Designing a minibinder for a Vogesella DUF192 protein

This site on a DUF192 domain-containing protein from Vogesella poses a problem of mixed chemistry. A strand offers backbone hydrogen bonds amid aromatic, aliphatic and charged side chains, so a binder has to cover greasy surface while leaving polar groups with partners. All structures and outcomes here are computed rather than measured, and real binding may differ.

Target sequence: MLPILFALISATLYADTVASAPAAAMPSCSVRFDNGRTLTAVPLAASDEARSRGLSQREDVSSGMWFAFEQPQLLRFWMRDTWRPLSIGFIDAQGELFQIVDMTPMSLDVHQSSRPGVAALELPQGGFAALGVTPGQRVLLQDCHQVPDN

Starting binder sequence: SKQEIIVIVLIIALKYAEENGSFDEESKEILAEIFGMSMEEIEEFLEDLEENLEEYKEEHRKRFGTMVLRGRMTREEFKETLRYYRKKARKQ

Structure prediction before any mutation:
């Protein structure tokens, strides 16, 4: 009986540690374009872990994702382990969405921003076109809040 | 460009080293070709990289920006990625 109690205690502590690490909820924000269109409930990836996970291994990517960086820098993205077609928009420190690139699922190609960015917005491929969004438009991240864990 | 490929492959190698810690013989051979190094040179370079990983990561970030590399790479996936970039480099 004593070995079983030690195993249960160890498993409980291990499970609690594992559960707390990967389940942190991301904030969600609205994304407003200067053409008047708005996306709601867009997840914000601002930590290294959230950015590395991104939209990989997901069938439902309809929400998109906003990637935030602390300072302007060249940004590079690839589509390894990403099952759905995406487009990425690179955003500079002035809020200009200056580049849109279509990305192929599972590709090992690296897509680099043409100049320093502070953010990137990923959408399902075709999403920018459906919104009438083109390079040169301004974009604003607003109304960020924590969402219930799902 | 060949320089752009070298930058990309370096950050991919940094990610792999952080996750797995060591390079097998095939990986070293491909990296040597891409970087234009002898086998002796690549072995010394990779040993220094493994010993000073955080310094290399920070210098790369400062010089070349951040790369969002999704997903952990197995050794076989890393070698497939290296073969892909070797092919691209040979076309430059």
């Amino acid at each position: 009986m004593l070995p079983i109690l030690f195993a249960l205690i160890s498993a409980t502590l291990y499970a609690d540690t594992v559960a707390s690490a990967p389940a942190a909820a991301m904030p969600s924000c609205s994304v407003r374009f200067d053409n008047g269109r708005t996306l709601t409930a867009v997840p914000l990836a601002a930590s290294d872990e959230a950015r590395s996970r991104g939209l990989s291994q997901r069938e439902d990517v309809s929400s998109g994702m906003w990637f935030a960086f602390e300072q302007p820098q060249l940004l590079r993205f690839w589509m390894r382990d990403t099952w759905r077609p995406l487009s990425i928009g690179f955003i500079d420190a002035q809020g200009e969405l200056f580049q849109i690139v279509d990305m192929t699922p599972m590709s090992l190609d690296v897509h680099q921003s043409s100049r320093p960015g502070v953010a990137a917005l990923e959408l399902p491929q075709g999403g920018f076109a459906a919104l009438g969004v083109t390079p040169g438009q301004r974009v604003l991240l607003q109304d960020c809040h924590q969402v219930p864990d799902n | 460009s060949k320089q752009e490929i070298i930058v990309i492959v370096l950050i991919i190698a940094l990610k792999y080293a952080e996750e797995n810690g060591s390079f097998d013989e095939e990986s070293k051979e491909i990296l040597a070709e891409i970087f234009g190094m002898s086998m002796e040179e690549i072995e010394e370079f990779l040993e220094d990289l493994e010993e000073n990983l955080e310094e290399y990561k920070e210098e790369h970030r400062k010089r070349f920006g951040t790369m969002v590399l999704r997903g952990r790479m197995t050794r076989e996936e890393f070698k497939e990625t290296l073969r892909y970039y070797r092919k691209k480099a040979r076309k430059q």

The 92-residue binder lays a short strand, Thr66 to Val68, alongside target Leu74 and Arg76. The following loop meets target Trp78 and Arg80, while helices reach target Leu108, Asp109 and Val110. Every mutation is in the binder, and each variant is made from and compared with the incumbent, the best design so far.

1. Does the Phe64Ile, Arg70Ala variant lose affinity for the target? Prediction: Yes, affinity is lost. Binder position 64 keeps its backbone hydrogen bond to target Arg76. In the binder's loop, alanine gives up arginine's salt bridge to target Glu122 and its side-chain hydrogen bonds to target Trp78 and Thr82, touching target Ser52 instead. Those losses are the likelier cause, though the mutations are not separated.

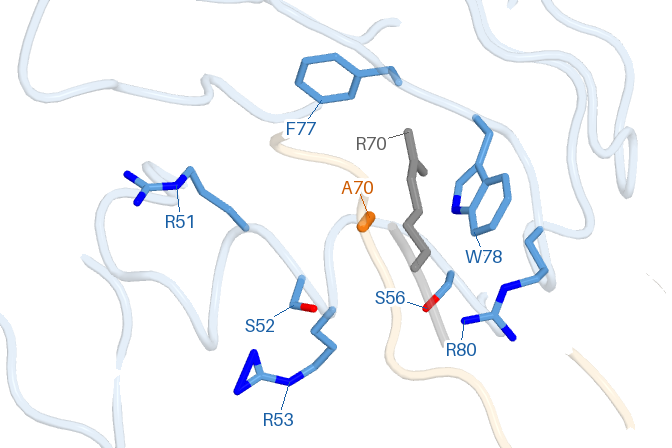
Arg70Ala, with the old side chain gray, the new one orange, and target residues including Ser52, Ser56 and Trp78 blue. These views use one predicted model apiece and draw its polar contacts as dashes; the text goes by what most predictions agree on, which may be fewer bonds.

2. For binding to the target, is the Met67Glu variant an upgrade or a downgrade? Prediction: A downgrade. From the binder's strand, methionine rests against target Arg76, Trp78 and Val110. Glutamate reaches only the arginine and forms no salt bridge with it. A carboxylate probably suits this largely nonpolar patch poorly.

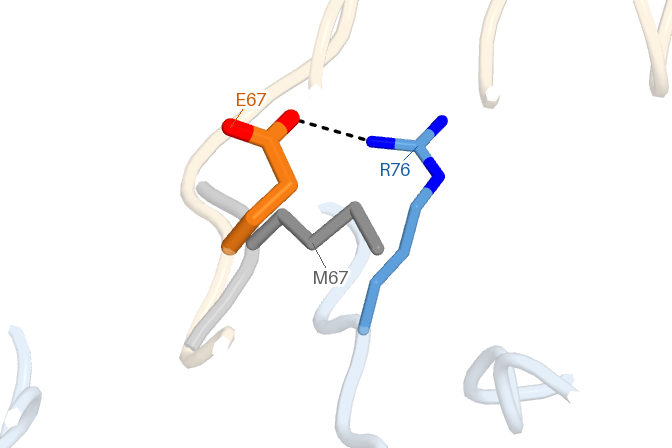
Met67Glu beside target Arg76, with the old binder overlaid on the new pose.

3. Is binding worse or better with Arg72Ser? Prediction: Neither; it is essentially unchanged, and the incumbent stays. This binder loop residue hydrogen-bonds to target Arg80 through its backbone. Serine does the same, which may explain why the long, charged side chain is dispensable.

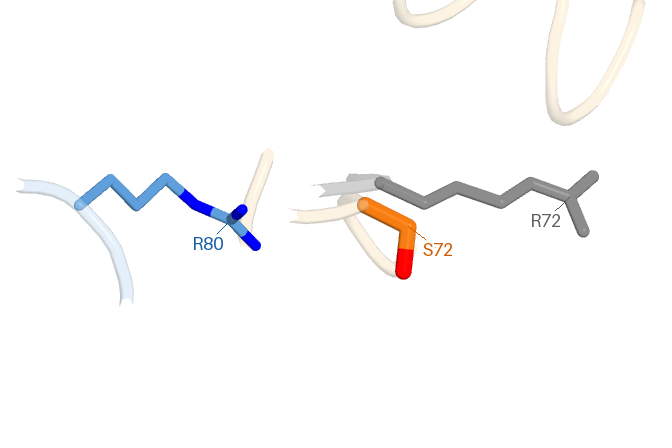
Arg72Ser beside target Arg80.

4. Will Met67Lys with Tyr85Ile let the binder engage the target more strongly? Prediction: No, far less strongly. Lysine puts a charge where methionine meets target Arg76, Trp78 and Val110, and isoleucine lacks the hydroxyl that links the binder's last helix to the backbone of target Leu108. Either could hurt, but the variant cannot be placed reliably, so its contacts are unknown.

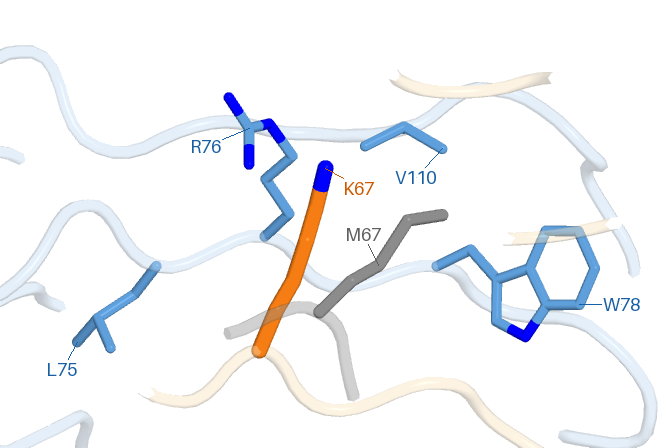
Met67Lys overlaid on the earlier design's pose, near target Arg76, Trp78 and Val110.

5. What happens to affinity when Arg70Leu is introduced? Prediction: Affinity falls. Leucine only grazes target Ser52 and Trp78, and the binder shifts position. The salt bridge to target Glu122 and the hydrogen bonds to target Trp78 and Thr82 disappear, suggesting that arginine's polar tip helps hold the loop in place.

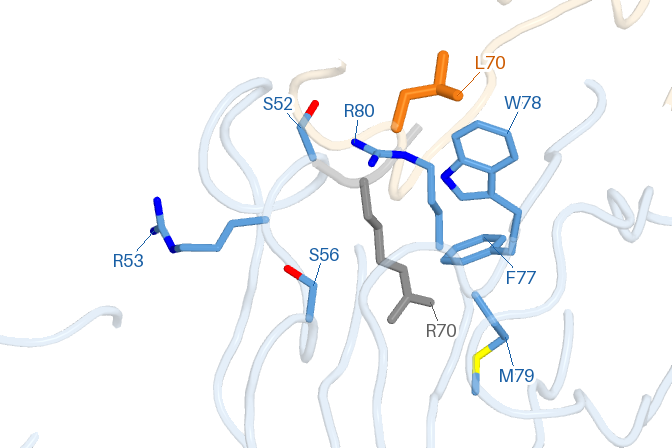
Arg70Leu near target Ser52, Ser56 and Trp78.

6. Does Glu77Trp with Tyr84Arg improve binding, or is it a liability? Prediction: It's a liability. Both sit in the binder's last helix. Tryptophan trades a salt bridge with target Arg80 for packing against that residue and target Leu108. Arginine turns tyrosine's hydrogen bond to target Asp109 into a salt bridge but loses its contact with target Leu108. Binder Gly71 also loses its backbone bond to target Arg80. The gains apparently fail to cover the losses.

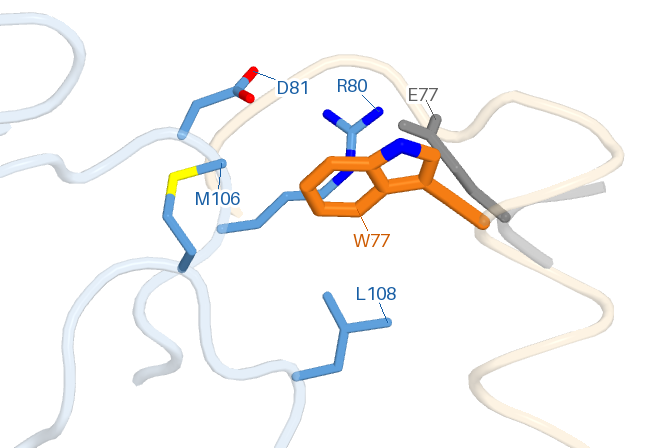
Glu77Trp near target Arg80, Asp81 and Leu108, with the old binder overlaid on the new pose.

7. Does the Arg70Ile variant lose affinity? Prediction: Yes, it does. Isoleucine nestles against target Ser52, Arg53, Ser56 and Trp78, and its backbone bonds to target Arg80. However, the salt bridge to target Glu122 is gone, as is the backbone pairing of binder Thr66 with target Arg76. Broader packing seems a poor substitute for arginine's polar bonds.

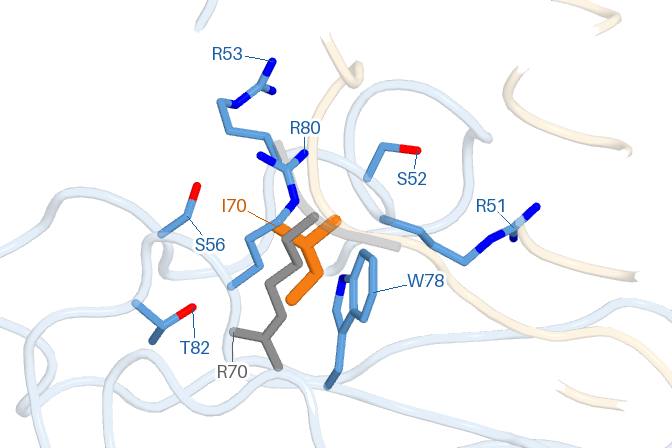
Arg70Ile among target Ser52, Arg53, Ser56, Trp78 and Arg80.

8. Is the Thr66Arg, Tyr84Lys variant an upgrade or a downgrade? Prediction: A steep downgrade. In the incumbent, the strand's threonine touches target Phe69, hydrogen-bonds to target Gln73 and pairs with the target backbone, while the tyrosine meets target Leu108 and Asp109. No dependable arrangement emerges for the variant. Long, positive side chains may fit these spots badly, but the blame cannot be divided.

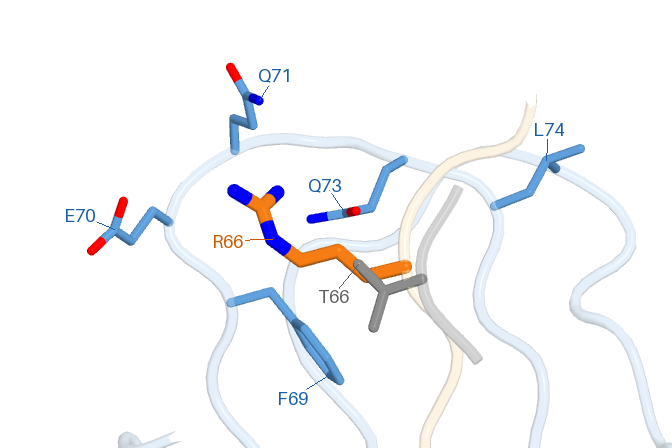
Thr66Arg overlaid on the earlier design's pose, near target Phe69, Gln73 and Leu74.

9. Is binding worse or better with Val7Asp? Prediction: Neither; it is about the same, and the mutation is not kept. Valine in the binder's first helix only brushes target Arg76, and aspartate makes no lasting contact, so the position appears peripheral. Elsewhere, binder Tyr84 gains packing against target Asp109, while binder Thr66 loses its backbone bond to target Leu74.

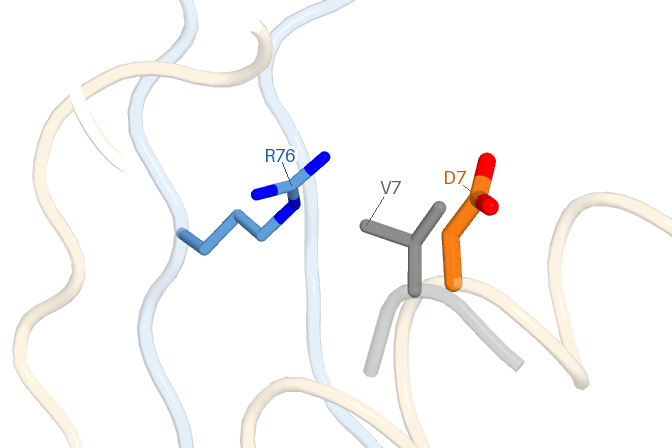
Val7Asp near target Arg76.

10. Will Phe64Trp with Thr81Leu let the binder engage the target more strongly? Prediction: No, less strongly. Binder position 64 retains its backbone bond to target Arg76. In the last helix, leucine keeps threonine's contact with target Trp78 and adds target Arg80 and Leu108. The contacts do not explain the decline, and either larger side chain could be responsible.

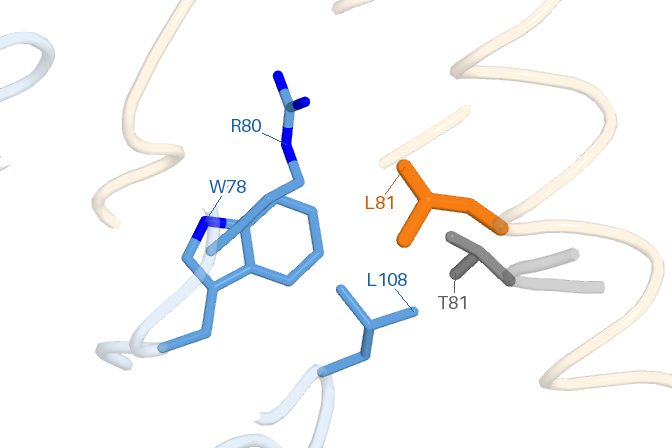
Thr81Leu beside target Trp78, Arg80 and Leu108.

11. What happens to affinity when Ile12Trp and Tyr85Val are introduced? Prediction: Affinity falls sharply. Isoleucine in the binder's first helix leans on target Trp78, where tryptophan may be too bulky. Valine cannot supply tyrosine's hydrogen bond to the backbone of target Leu108. Both explanations are tentative, because the variant's position on the target is uncertain.

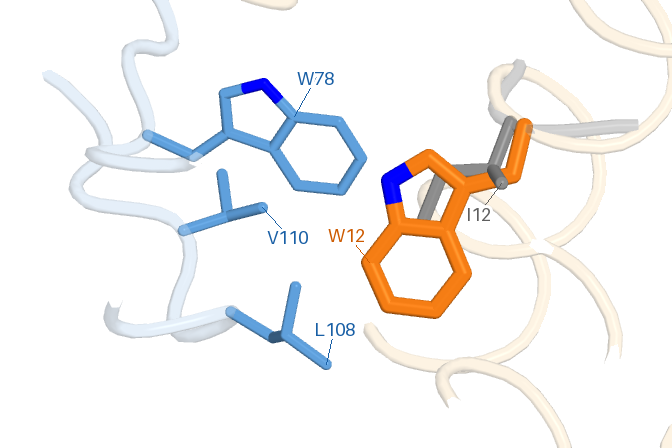
Ile12Trp overlaid on the earlier design's pose, near target Trp78, Leu108 and Val110.

12. Does Leu69Lys with Lys88Arg improve binding, or is it a liability? Prediction: It's a serious liability. The binder's loop leucine lies against target Trp78, and its helical lysine forms a salt bridge with target Asp109. Arginine preserves that positive charge, so replacing the nonpolar leucine looks the harsher change, though there is no trustworthy model of this complex to confirm it.

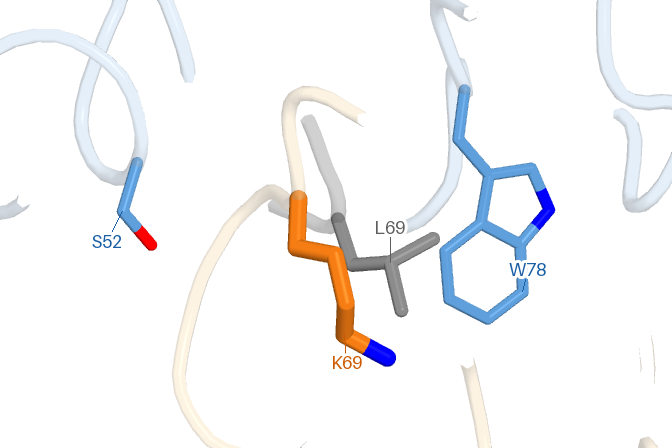
Leu69Lys near target Ser52 and Trp78.

13. Does the Met67Phe variant lose affinity? Prediction: No, it gains affinity and becomes the incumbent. Phenylalanine keeps methionine's contacts with target Arg76 and Val110, though not with target Trp78. Next door, binder Val68 gains a backbone hydrogen bond with that tryptophan. The rigid, nonpolar ring may seat the strand so that its pairing with the target extends.

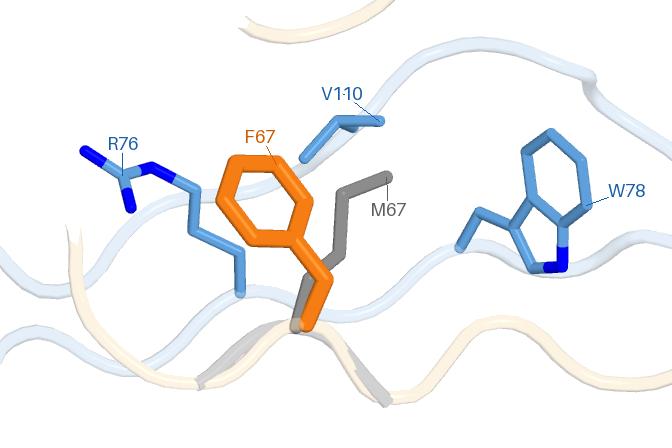
Met67Phe beside target Arg76, Trp78 and Val110.

14. Is the Arg61Lys, Thr81Val variant an upgrade or a downgrade? Prediction: An upgrade, and both mutations join Met67Phe in the incumbent. Position 61, in the binder's fourth helix, only skims target Gln73 before and after. Binder Thr81 touches target Leu108 in the Met67Phe design, and valine reaches target Trp78 as well. Exchanging a hydroxyl for a methyl plausibly suits these greasy neighbours, although neither mutation is tested alone.

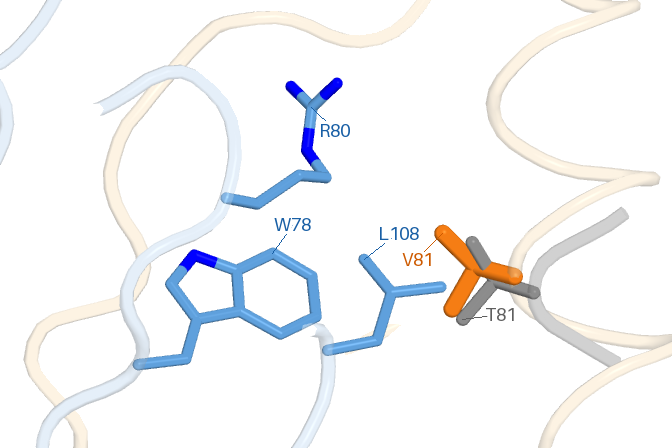
Thr81Val beside target Trp78, Arg80 and Leu108.

15. Is binding worse or better with Arg70Glu? Prediction: Much worse. Glutamate finds target Gly54 and the backbone of target Leu55, but it puts a negative charge near target Glu122, arginine's salt-bridge partner. Attraction turning to repulsion probably drives the loss. Binder Lys61 also ends up near the like-charged target Arg51, and binder Thr66 loses its backbone bond to target Leu74.

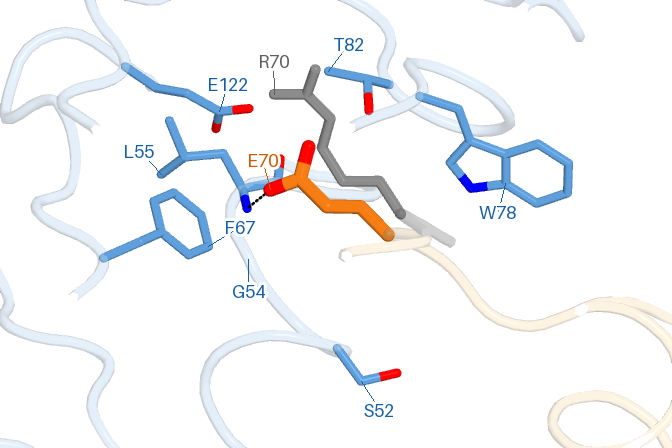
Arg70Glu near target Gly54, Leu55, Trp78 and Glu122, with the old binder overlaid on the new pose.

16. Will Tyr16Phe let the binder engage the target more strongly? Prediction: No, about as strongly, so the incumbent stands. Neither ring makes a persistent contact with the target from this spot in the binder's first helix, which is presumably why removing the hydroxyl matters little.

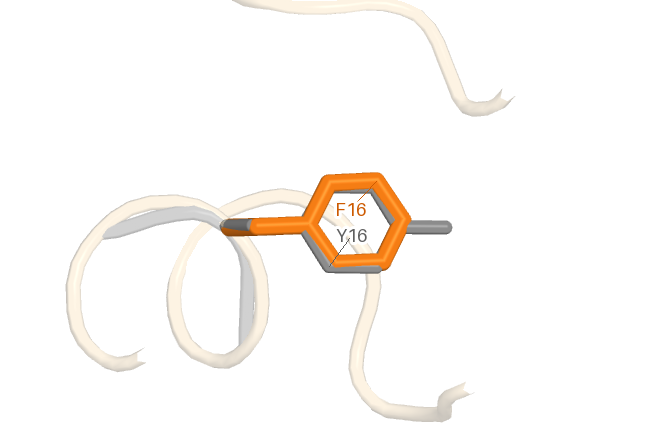
Tyr16Phe with the old binder overlaid on the new pose and no target residue close enough to draw.

17. What happens to affinity when Thr66Asp and Tyr84His are introduced? Prediction: Affinity drops steeply. Histidine preserves tyrosine's contacts with target Leu108 and Asp109. Aspartate keeps the strand pairing but loses threonine's side-chain bond to target Gln73 and sits near target Asp48 and Glu70. Binder Phe67 leaves target Val110, while binder Tyr85 gains a bond to that valine's backbone and binder Ile11 meets target Arg76. Repulsion around the aspartate is the likeliest cause, though it is not isolated.

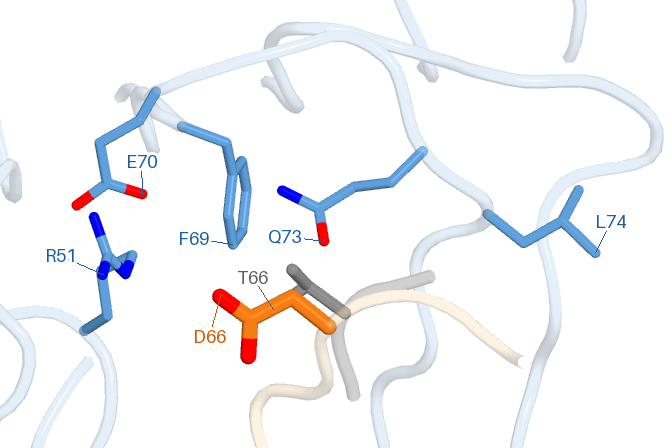
Thr66Asp near target Phe69, Glu70 and Gln73, with the old binder overlaid on the new pose.

The best design overall carries Arg61Lys, Met67Phe and Thr81Val. It is predicted to bind far better than the starting design, and its interface is modelled with confidence.

Final binder sequence: SKQEIIVIVLIIALKYAEENGSFDEESKEILAEIFGMSMEEIEEFLEDLEENLEEYKEEHKKRFGTFVLRGRMTREEFKEVLRYYRKKARKQ

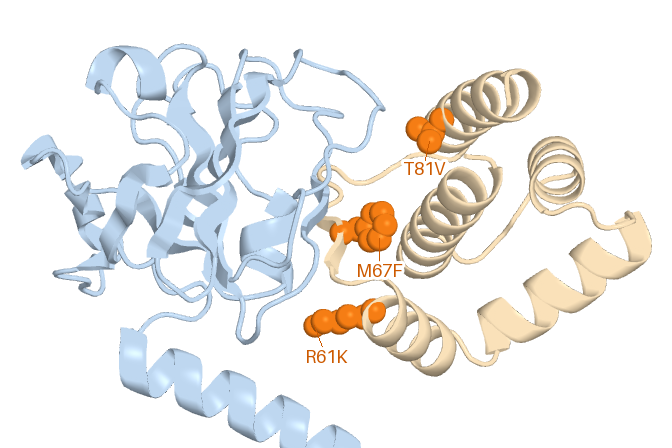
The final complex, with the target pale blue, the binder pale orange and the side chains that differ from the start as orange spheres.

The predictions favor a binder whose short strand pairs with the backbone of target Leu74, Arg76 and Trp78. Along that strand, they favor a small, neutral hydrogen-bonding residue at binder position 66 and a nonpolar one at 67, where phenylalanine is the best of those tried. Binder Val68, never varied, lies against target Arg51, Phe69 and Phe77. In the loop, binder position 70 calls for arginine, whose length and charge let it pair with target Glu122.

Around this core, the preferred design covers target Trp78 with aliphatic side chains at binder positions 12, 69 and 81. It meets target Leu108 and Asp109 with binder Tyr84, Tyr85 and Lys88, and target Arg80 with binder Glu77. These preferences are less certain because they come from paired mutations. Binder positions 7, 16 and 72 tolerate the substitutions tried.

The predictions argue against charge at binder positions 66, 67 and probably 69, and against nonpolar or, above all, acidic residues at 70. They also give no reason to add bulk merely to touch more of the target: the designs expected to bind best improve the local fit while preserving strand pairing and salt bridges.